# Nanobody variants against an archaeal MoaD/ThiS family protein

Target, a MoaD/ThiS family protein: MHTKIKVQLVGPIAHSTGLKTLEIELQKENAKLSDLLETLSNRLPQLRNHLIEWATKPGSFIVSVDGEVVRDAGKPLNGGETVLIAPVLVGGSVQEMRVRCLNCGGRIDVPAGASEVLCPSCGTGFLVSWVSPSQPKIRGVKR

Starting nanobody (both chains are numbered sequentially): QVQLQESGGGLVQAGGSLRLSCAASGNPSAFAAVGWYRQAPGKEREFVAAILGSRVTSYADSVKGRFTISRDNAKNTVYLQMNSLKPEDTAVYYCASNRETYWGQGTQVTVSS

Predicted complex (target, then binder):
Amino acid sequence: MHTKIKVQLVGPIAHSTGLKTLEIELQKENAKLSDLLETLSNRLPQLRNHLIEWATKPGSFIVSVDGEVVRDAGKPLNGGETVLIAPVLVGGSVQEMRVRCLNCGGRIDVPAGASEVLCPSCGTGFLVSWVSPSQPKIRGVKR
Amino acid sequence: QVQLQESGGGLVQAGGSLRLSCAASGNPSAFAAVGWYRQAPGKEREFVAAILGSRVTSYADSVKGRFTISRDNAKNTVYLQMNSLKPEDTAVYYCASNRETYWGQGTQVTVSS
């Protein structure tokens, strides 16, 4: 059995490896996200510390599978999935995950996969949906 | 769901060695990544070592070259081999899995001079 996974790297991770996308083939029954991350760590040593950091603690990086944020390195992979790997934006270069506050016009940095955010300027809360792994959209005000 | 149980702590003289175990029960997928942390009295919990899959490891600078993390998948157990122990390694050691969702209760390590 071969499990083919498309991997997308965003921001500093893409910059450090020189790659934005790659395809990984896992030759393992019952492949899991951890198998993919281990394979990536071996193929692209520049990612090794980032991937183990994501796997061991929350808030370090975002990993999504077919557009849904994943928090479990044991998630099964069936083949044909797209896996996005991006660092959490902390004064970095990942800029596509921003929205404008509908109350005050201030900029809101949205952690990848977040369903809610607060405006840091005025404190208004918003509900968020994702058009793509890097394109958040406000879909309502959180009261 | 997973339950984690640490063992192998104790009292040891400086320069000695201990091997900690983190045995896991429940959903095997929750062991894909395991980290060891420690907390000394009056200090914040700090990262010690982590393992992703079988062989991808990371260590805090203070323990590199002295501690080794490893995994035995047949026993669903992660180990922390601690060599050349120092009094400053004295702490309660915790294992955690699934991005810090599941924690053991901790095991005391005391290194005397």
């Amino acid at each position: 059995m071969h499990t083919k996974i498309k991997v997308q790297l965003v921001g500093p991770i893409a910059h450090s490896t020189g790659l934005k996308t790659l395809e990984i083939e896992l030759q393992k029954e019952n492949a899991k996200l951890s198998d993919l991350l281990e394979t990536l760590s071996n193929r692209l040593p520049q990612l090794r510390n980032h991937l183990i950091e994501w796997a061991t603690k929350p808030g370090s990086f975002i990993v999504s599978v077919d557009g849904e944020v994943v928090r479990d390195a044991g998630k099964p992979l069936n083949g044909g999935e797209t896996v996005l790997i991006a660092p959490v934006l902390v004064g970095g270069s990942v800029q596509e995950m921003r929205v404008r506050c509908l109350n005050c016009g201030g900029r809101i940095d949205v952690p990848a996969g977040a369903s809610e955010v607060l405006c840091p300027s005025c404190g208004t809360g918003f509900l968020v949906s994702w058009v793509s792994p890097s394109q958040p959209k406000i879909r309502g005000v959180k009261r | 769901q997973v339950q984690l149980q640490e063992s192998g702590g104790g009292l040891v003289q400086a320069g000695g060695s201990l091997r900690l175990s983190c045995a896991a029960s429940g959903n095997p997928s929750a062991f894909a990544a395991v980290g060891w942390y420690r907390q000394a009295p009056g200090k914040e919990r700090e990262f010690v070592a982590a393992i992703l899959g079988s062989r991808v490891t990371s260590y805090a600078d203070s323990v590199k070259g002295r501690f080794t993390i490893s995994r035995d998948n047949a026993k669903n157990t992660v180990y922390l081999q601690m060599n050349s122990l120092k009094p400053e390694d004295t702490a309660v050691y915790y294992c955690a899995s699934n991005r810090e969702t599941y924690w053991g209760q901790g095991t005391q390590v005391t290194v005397s001079s």

The structures and outcomes described here are computed predictions, and none has been checked by experiment.

## CDR2 and the target's Glu38

The first variant carries R55S in CDR2, where the binder's Arg55 hydrogen-bonds through its backbone to the target's Glu38. Against the starting design, the predicted advantage in binding goes to the variant, which becomes the reference. Ser55 keeps the backbone bond and adds one from its side chain. A short hydroxyl group probably sits better beside this carboxylate than a long arginine, despite the latter's favorable charge.

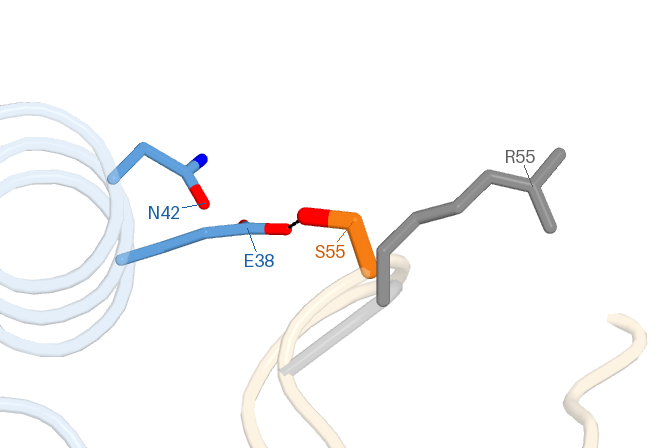
R55S beside the target's Glu38 and Asn42, with the old side chain in gray, the new one in orange and target residues in blue. Dashes in these pictures mark polar contacts in a single prediction; only those that persist from model to model count as bonds in the text.

Next come A32P, V34M, S54E and S55R. The binder's Ala32 rests on the target's Ala73, its Val34 grazes the target's Thr56, and both serines bond to Glu38. On this prediction, the set would make binding much weaker. No reliable pose emerges. Losing both hydroxyls may contribute, but the replacements cannot be judged separately.

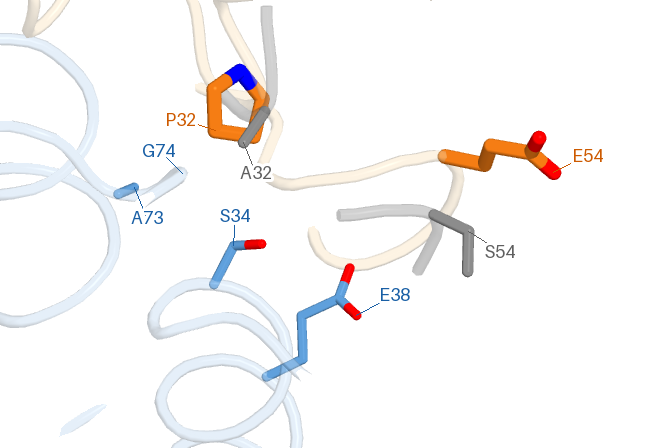
A32P and S54E with the target's Ser34, Glu38, Ala73 and Gly74.

A32F, S54N, S55N and R99D revisit Ala32 and the serines, and add CDR3's Arg99, which bonds to the backbone of the target's Trp54 and lies along target residues 54–58 and Arg71. Put simply, this binder is expected to stick far less tightly. It has no dependable placement, so crowding by Phe32 and lost contacts from the shorter Asp99 are only possibilities.

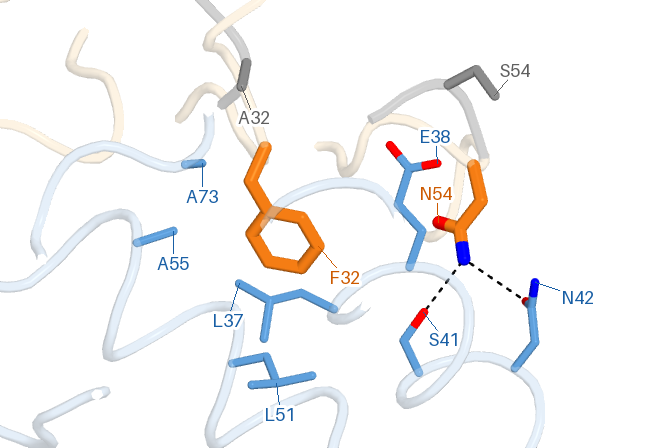
A32F and S54N with target residues including Glu38, Ser41 and Ala73.

## Contacts along the target's helices

L52I alters a CDR2 leucine that nestles against the target's Ser34, Leu37, Ile52 and Ala55. The variant's modelled interaction loses strength against the reference. The isoleucine misses the target's Leu37, and the binder's Ala50 loses the target's Ile52, although framework Tyr37 gains a bond to the backbone of the target's Thr56. Branching nearer the main chain seems to fill the patch less well in this setting.

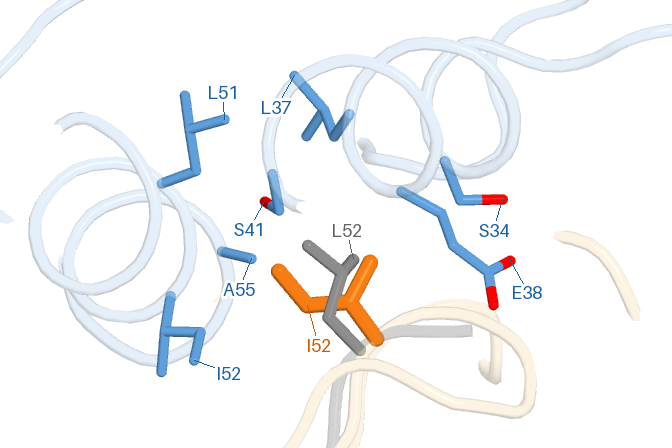
L52I among the target's Ser34, Leu37, Ile52 and Ala55.

V56P and R99Y replace the binder's Val56, which touches the target's Glu38, Ser41, Arg48 and Ile52, along with Arg99 beside the target's Trp54. The predicted outcome is a large loss of binding. The model cannot place the variant convincingly. Proline might distort CDR2, or the rigid tyrosine might fit poorly.

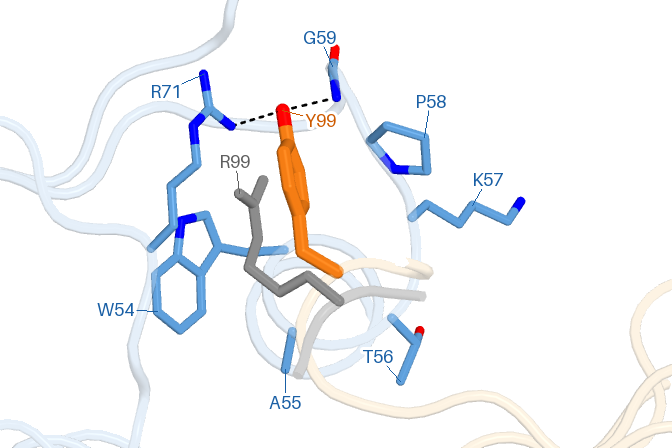
R99Y with target residues including Trp54, Pro58 and Arg71.

S54D and S55R remove the binder's hydroxyls that bond to the target's Glu38. Compared for computed binding, the reference has the advantage. Only the backbone bonds remain at these positions, and Asp54 brings a negative charge close to the glutamate. Undoing the helpful R55S could explain the decline by itself, so the aspartate's share is unclear.

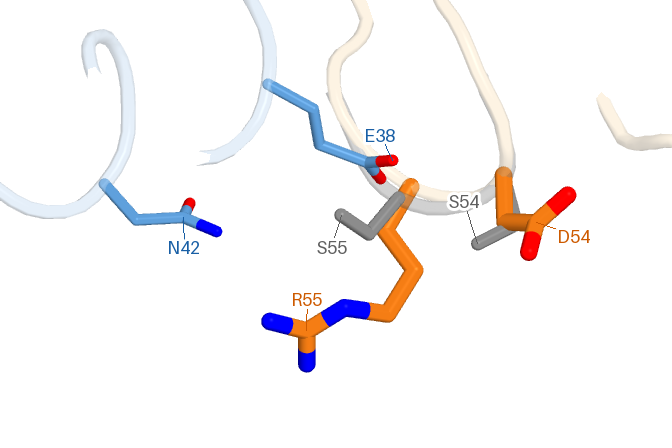
S54D and S55R near the target's Glu38 and Asn42.

## CDR3, CDR1 and the target's loops

R99Q alone shortens and neutralizes the binder's arginine lying along target residues 54–58 and Arg71. On this prediction, it would weaken binding. Gln99 keeps the bond to the target's Trp54 and adds a main-chain bond with Ala55, but no longer packs against Ala55, Thr56 or Pro58. The binder's Thr57 also loses its backbone bond to the target's Arg48. Here the reduced coverage may outweigh the new bond.

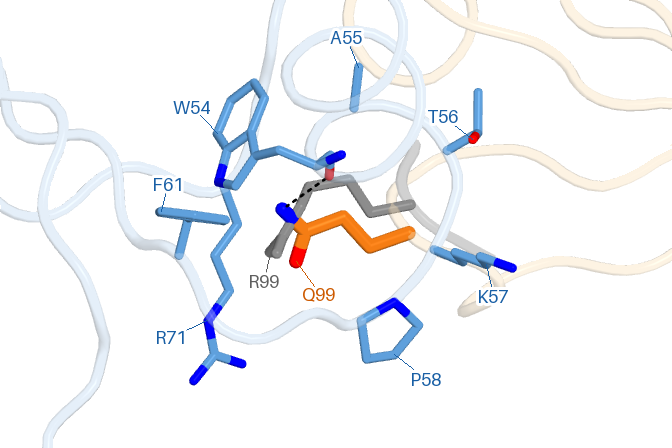
R99Q with target residues including Trp54, Ala55, Lys57 and Arg71.

R99Q returns alongside S29Q, A30L and S58G. The binder's Ser29 touches the target's Gly74, Ala30 brushes the target's Asp72, and Ser58 rests on the target's Ile52. Put simply, the combination is predicted to stick more tightly, and it becomes the reference.

Gln29 adds a main-chain bond with the target's Gly74, while Leu30 and Gly58 make only faint contact. Gln99 bonds to the target's Trp54 and Ala55 and packs against Ala55, Pro58 and Arg71. The binder's Tyr37 gains a bond to the target's Thr56, its Leu52 trades the target's Ser34 and Ile52 for Leu51, and its Ser54 loses the side-chain bond to Glu38. Since R99Q alone was unfavorable, the gain probably depends on its companions, though none is isolated.

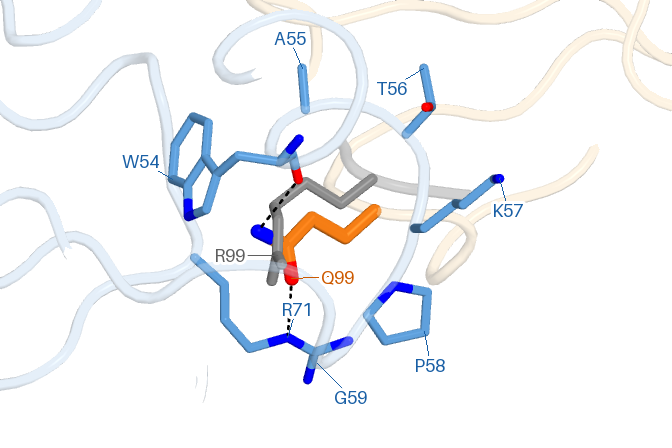
R99Q with target residues including Trp54, Ala55, Pro58 and Arg71.

Q29E, A32T, E100H and T101W change the binder residues facing the target's Gly74, Ala73, Pro58 and, loosely, Arg71, respectively. The computed interaction loses a great deal of strength against the reference. The pose shifts: Trp101 lies against the target's Lys57, Pro58, Arg71 and Pro111, Thr32 moves to Gly74, and Tyr37 gains contacts with Thr56 and Lys57. Glu29 and His100 do little, and Gln99 loses its bonds to the target's backbone. The new packing apparently cannot repay the lost anchoring.

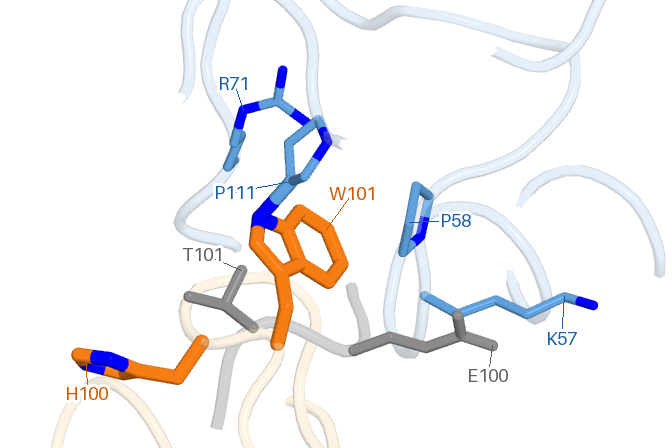
T101W and E100H with the target's Lys57, Pro58, Arg71 and Pro111, with the old binder laid onto the new pose.

## Around the CDR2 loop

G53S adds a side chain where the binder's Gly53 skims the target's Ser34 and Glu38. The modelled outcome is a large loss of binding. Ser53 presses on Glu38, while the binder's Ser55 loses its backbone bond to that residue, Val56 leaves the target's Ser41, and Gln99 loses its bond with the target's Ala55. Even a small side chain seems to displace the loop, perhaps because the turn needs glycine's compactness or flexibility.

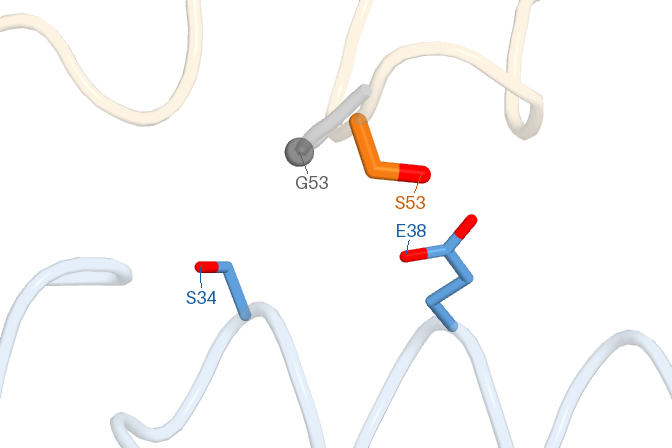
G53S beside the target's Ser34 and Glu38.

Q29F, G58V, Q99L and E100M put hydrophobic side chains in place of the binder's glutamines, which bond to the target's backbone, Gly58 near the target's Ile52, and Glu100 on the target's Pro58. Predicted binding favors the reference by a wide margin. No trustworthy pose is found. Leu99 cannot make glutamine's side-chain hydrogen bonds, which may be part of the cause.

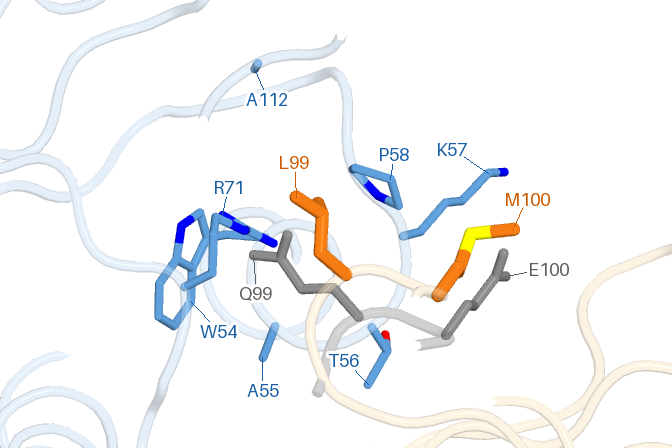
Q99L and E100M with target residues including Trp54, Pro58 and Arg71.

A50Y, G53D, S54R and V56I all enlarge CDR2 residues. Ala50 touches the target's Ile52, Gly53 and Ser54 adjoin its Glu38, and Val56 meets its Glu38, Ser41 and Ile52. On this prediction, binding would be far weaker. The pose is uncertain, but crowding is plausible, given that serine at binder position 53 was already costly.

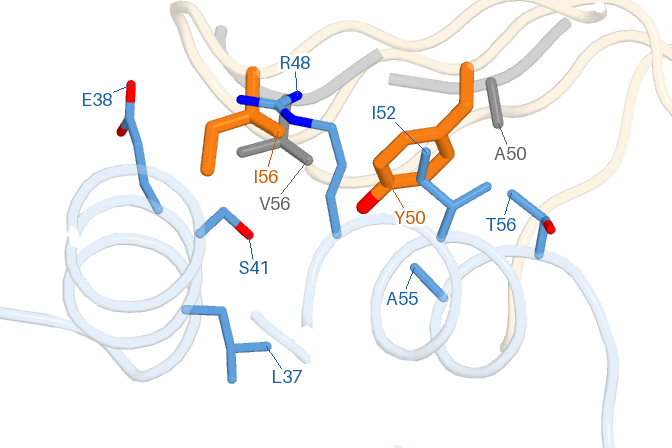
V56I and A50Y with target residues including Glu38, Ser41, Ile52 and Thr56.

A33Y, L52I, S54P and G58R follow. The binder's Ala33 touches the target's Ala55, Leu52 meets its Leu37, Leu51 and Ala55, Ser54 bonds to its Glu38, and Gly58 lies near its Ile52. Put simply, this binder is expected to hold much less tightly. No credible complex results. Bulky side chains may obstruct the approach, and proline lacks the backbone NH that Ser54 can offer.

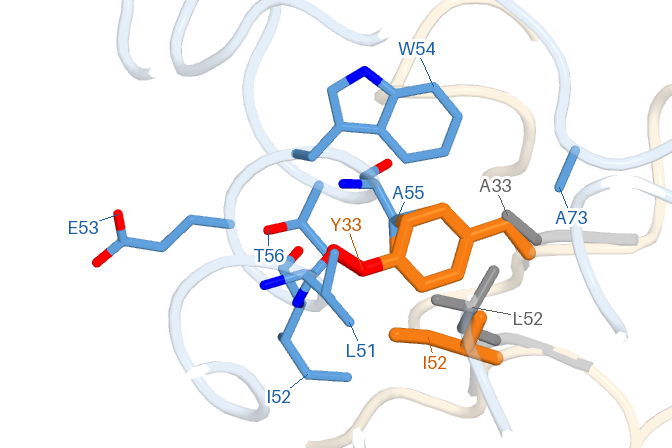
L52I and A33Y with target residues including Leu51, Ile52, Ala55 and Ala73.

A50Q changes only the binder's alanine resting on the target's Ile52. The predicted interaction loses much of its strength against the reference. The model finds no settled pose, suggesting that this close, nonpolar contact has little room for a longer, polar side chain.

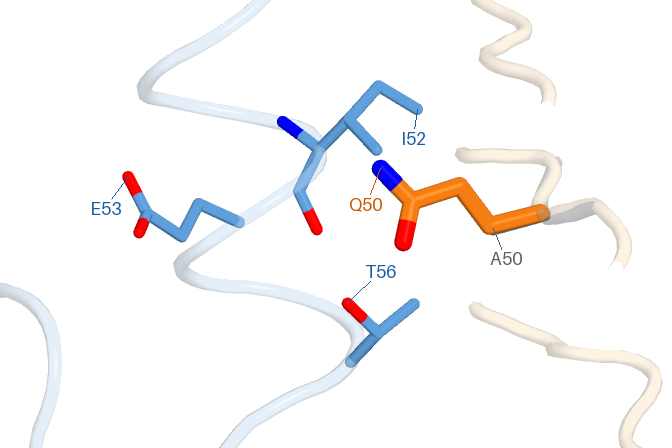
A50Q with the target's Ile52, Glu53 and Thr56, with the variant laid onto the earlier design's pose.

L52I is paired with S54D. The binder's Leu52 touches the target's Leu37, Leu51 and Ala55, and Ser54 bonds to Glu38 through its backbone alone. The computed outcome is a gain in binding, and both replacements are kept.

The isoleucine retains those contacts and also reaches the target's Ser34 and Ile52. Asp54 preserves the backbone bond despite the like charge nearby. The binder's Ala33 and Gln99 lose, respectively, packing and a main-chain bond with the target's Ala55, and Val56 leaves the target's Ile52. Both replacements appeared in weaker variants, so context seems to matter: the isoleucine now reaches the target's Leu37, Ser55 is present, and position 54 has no side-chain bond left to lose. Neither can be credited alone.

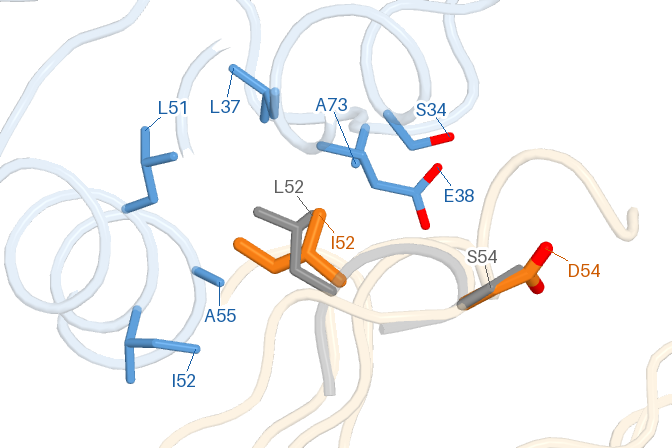
L52I and S54D with target residues including Ser34, Leu37, Glu38, Leu51 and Ile52.

## What the predictions favor

The best design carries S29Q, A30L, L52I, S54D, R55S, S58G and R99Q. It has a confidently modelled interface and is predicted to bind far better than the start.

Final sequence: QVQLQESGGGLVQAGGSLRLSCAASGNPQLFAAVGWYRQAPGKEREFVAAIIGDSVTGYADSVKGRFTISRDNAKNTVYLQMNSLKPEDTAVYYCASNQETYWGQGTQVTVSS

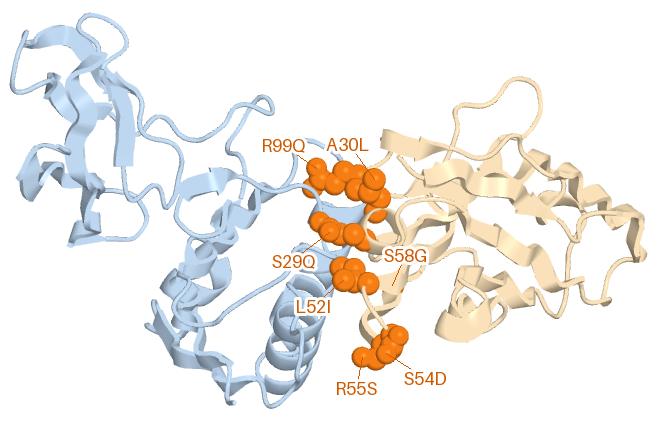
The whole final complex, with the target in pale blue, the binder in pale orange and side chains that differ from the start as orange spheres.

The predictions favor a compact CDR2 against the target's helices. Binder position 52 suits an aliphatic side chain that reaches the target's Leu37 and its neighbors, with a small Ala50 against the target's Ile52, glycine at 53 and Val56 beside the target's Ser41. The target's Glu38 takes backbone bonds from binder positions 54 and 55, and serine suits 55 better than arginine. Aspartate at 54 is tolerated in the final combination.

Around the target's loops, the favored contacts are largely polar. The binder's Gln29 bonds to the target's Asp72, Gln99 to the Trp54 backbone and Arg71, Thr101 to Arg71, and Tyr37 to the Thr56 backbone. The binder's Ala32, Phe47 and Glu100 add packing on the target's Ala73, Thr56 and Pro58, respectively.

The predictions argue against enlarging binder positions 50 and 53, and against combinations that sacrifice Gln99's hydrogen bonds for bulk. Sets containing proline or new aromatic residues also fare badly, though no single cause is isolated. The modest replacements L52I and R99Q are unfavorable alone yet belong to the best design, so their value appears to depend on the rest of the binder.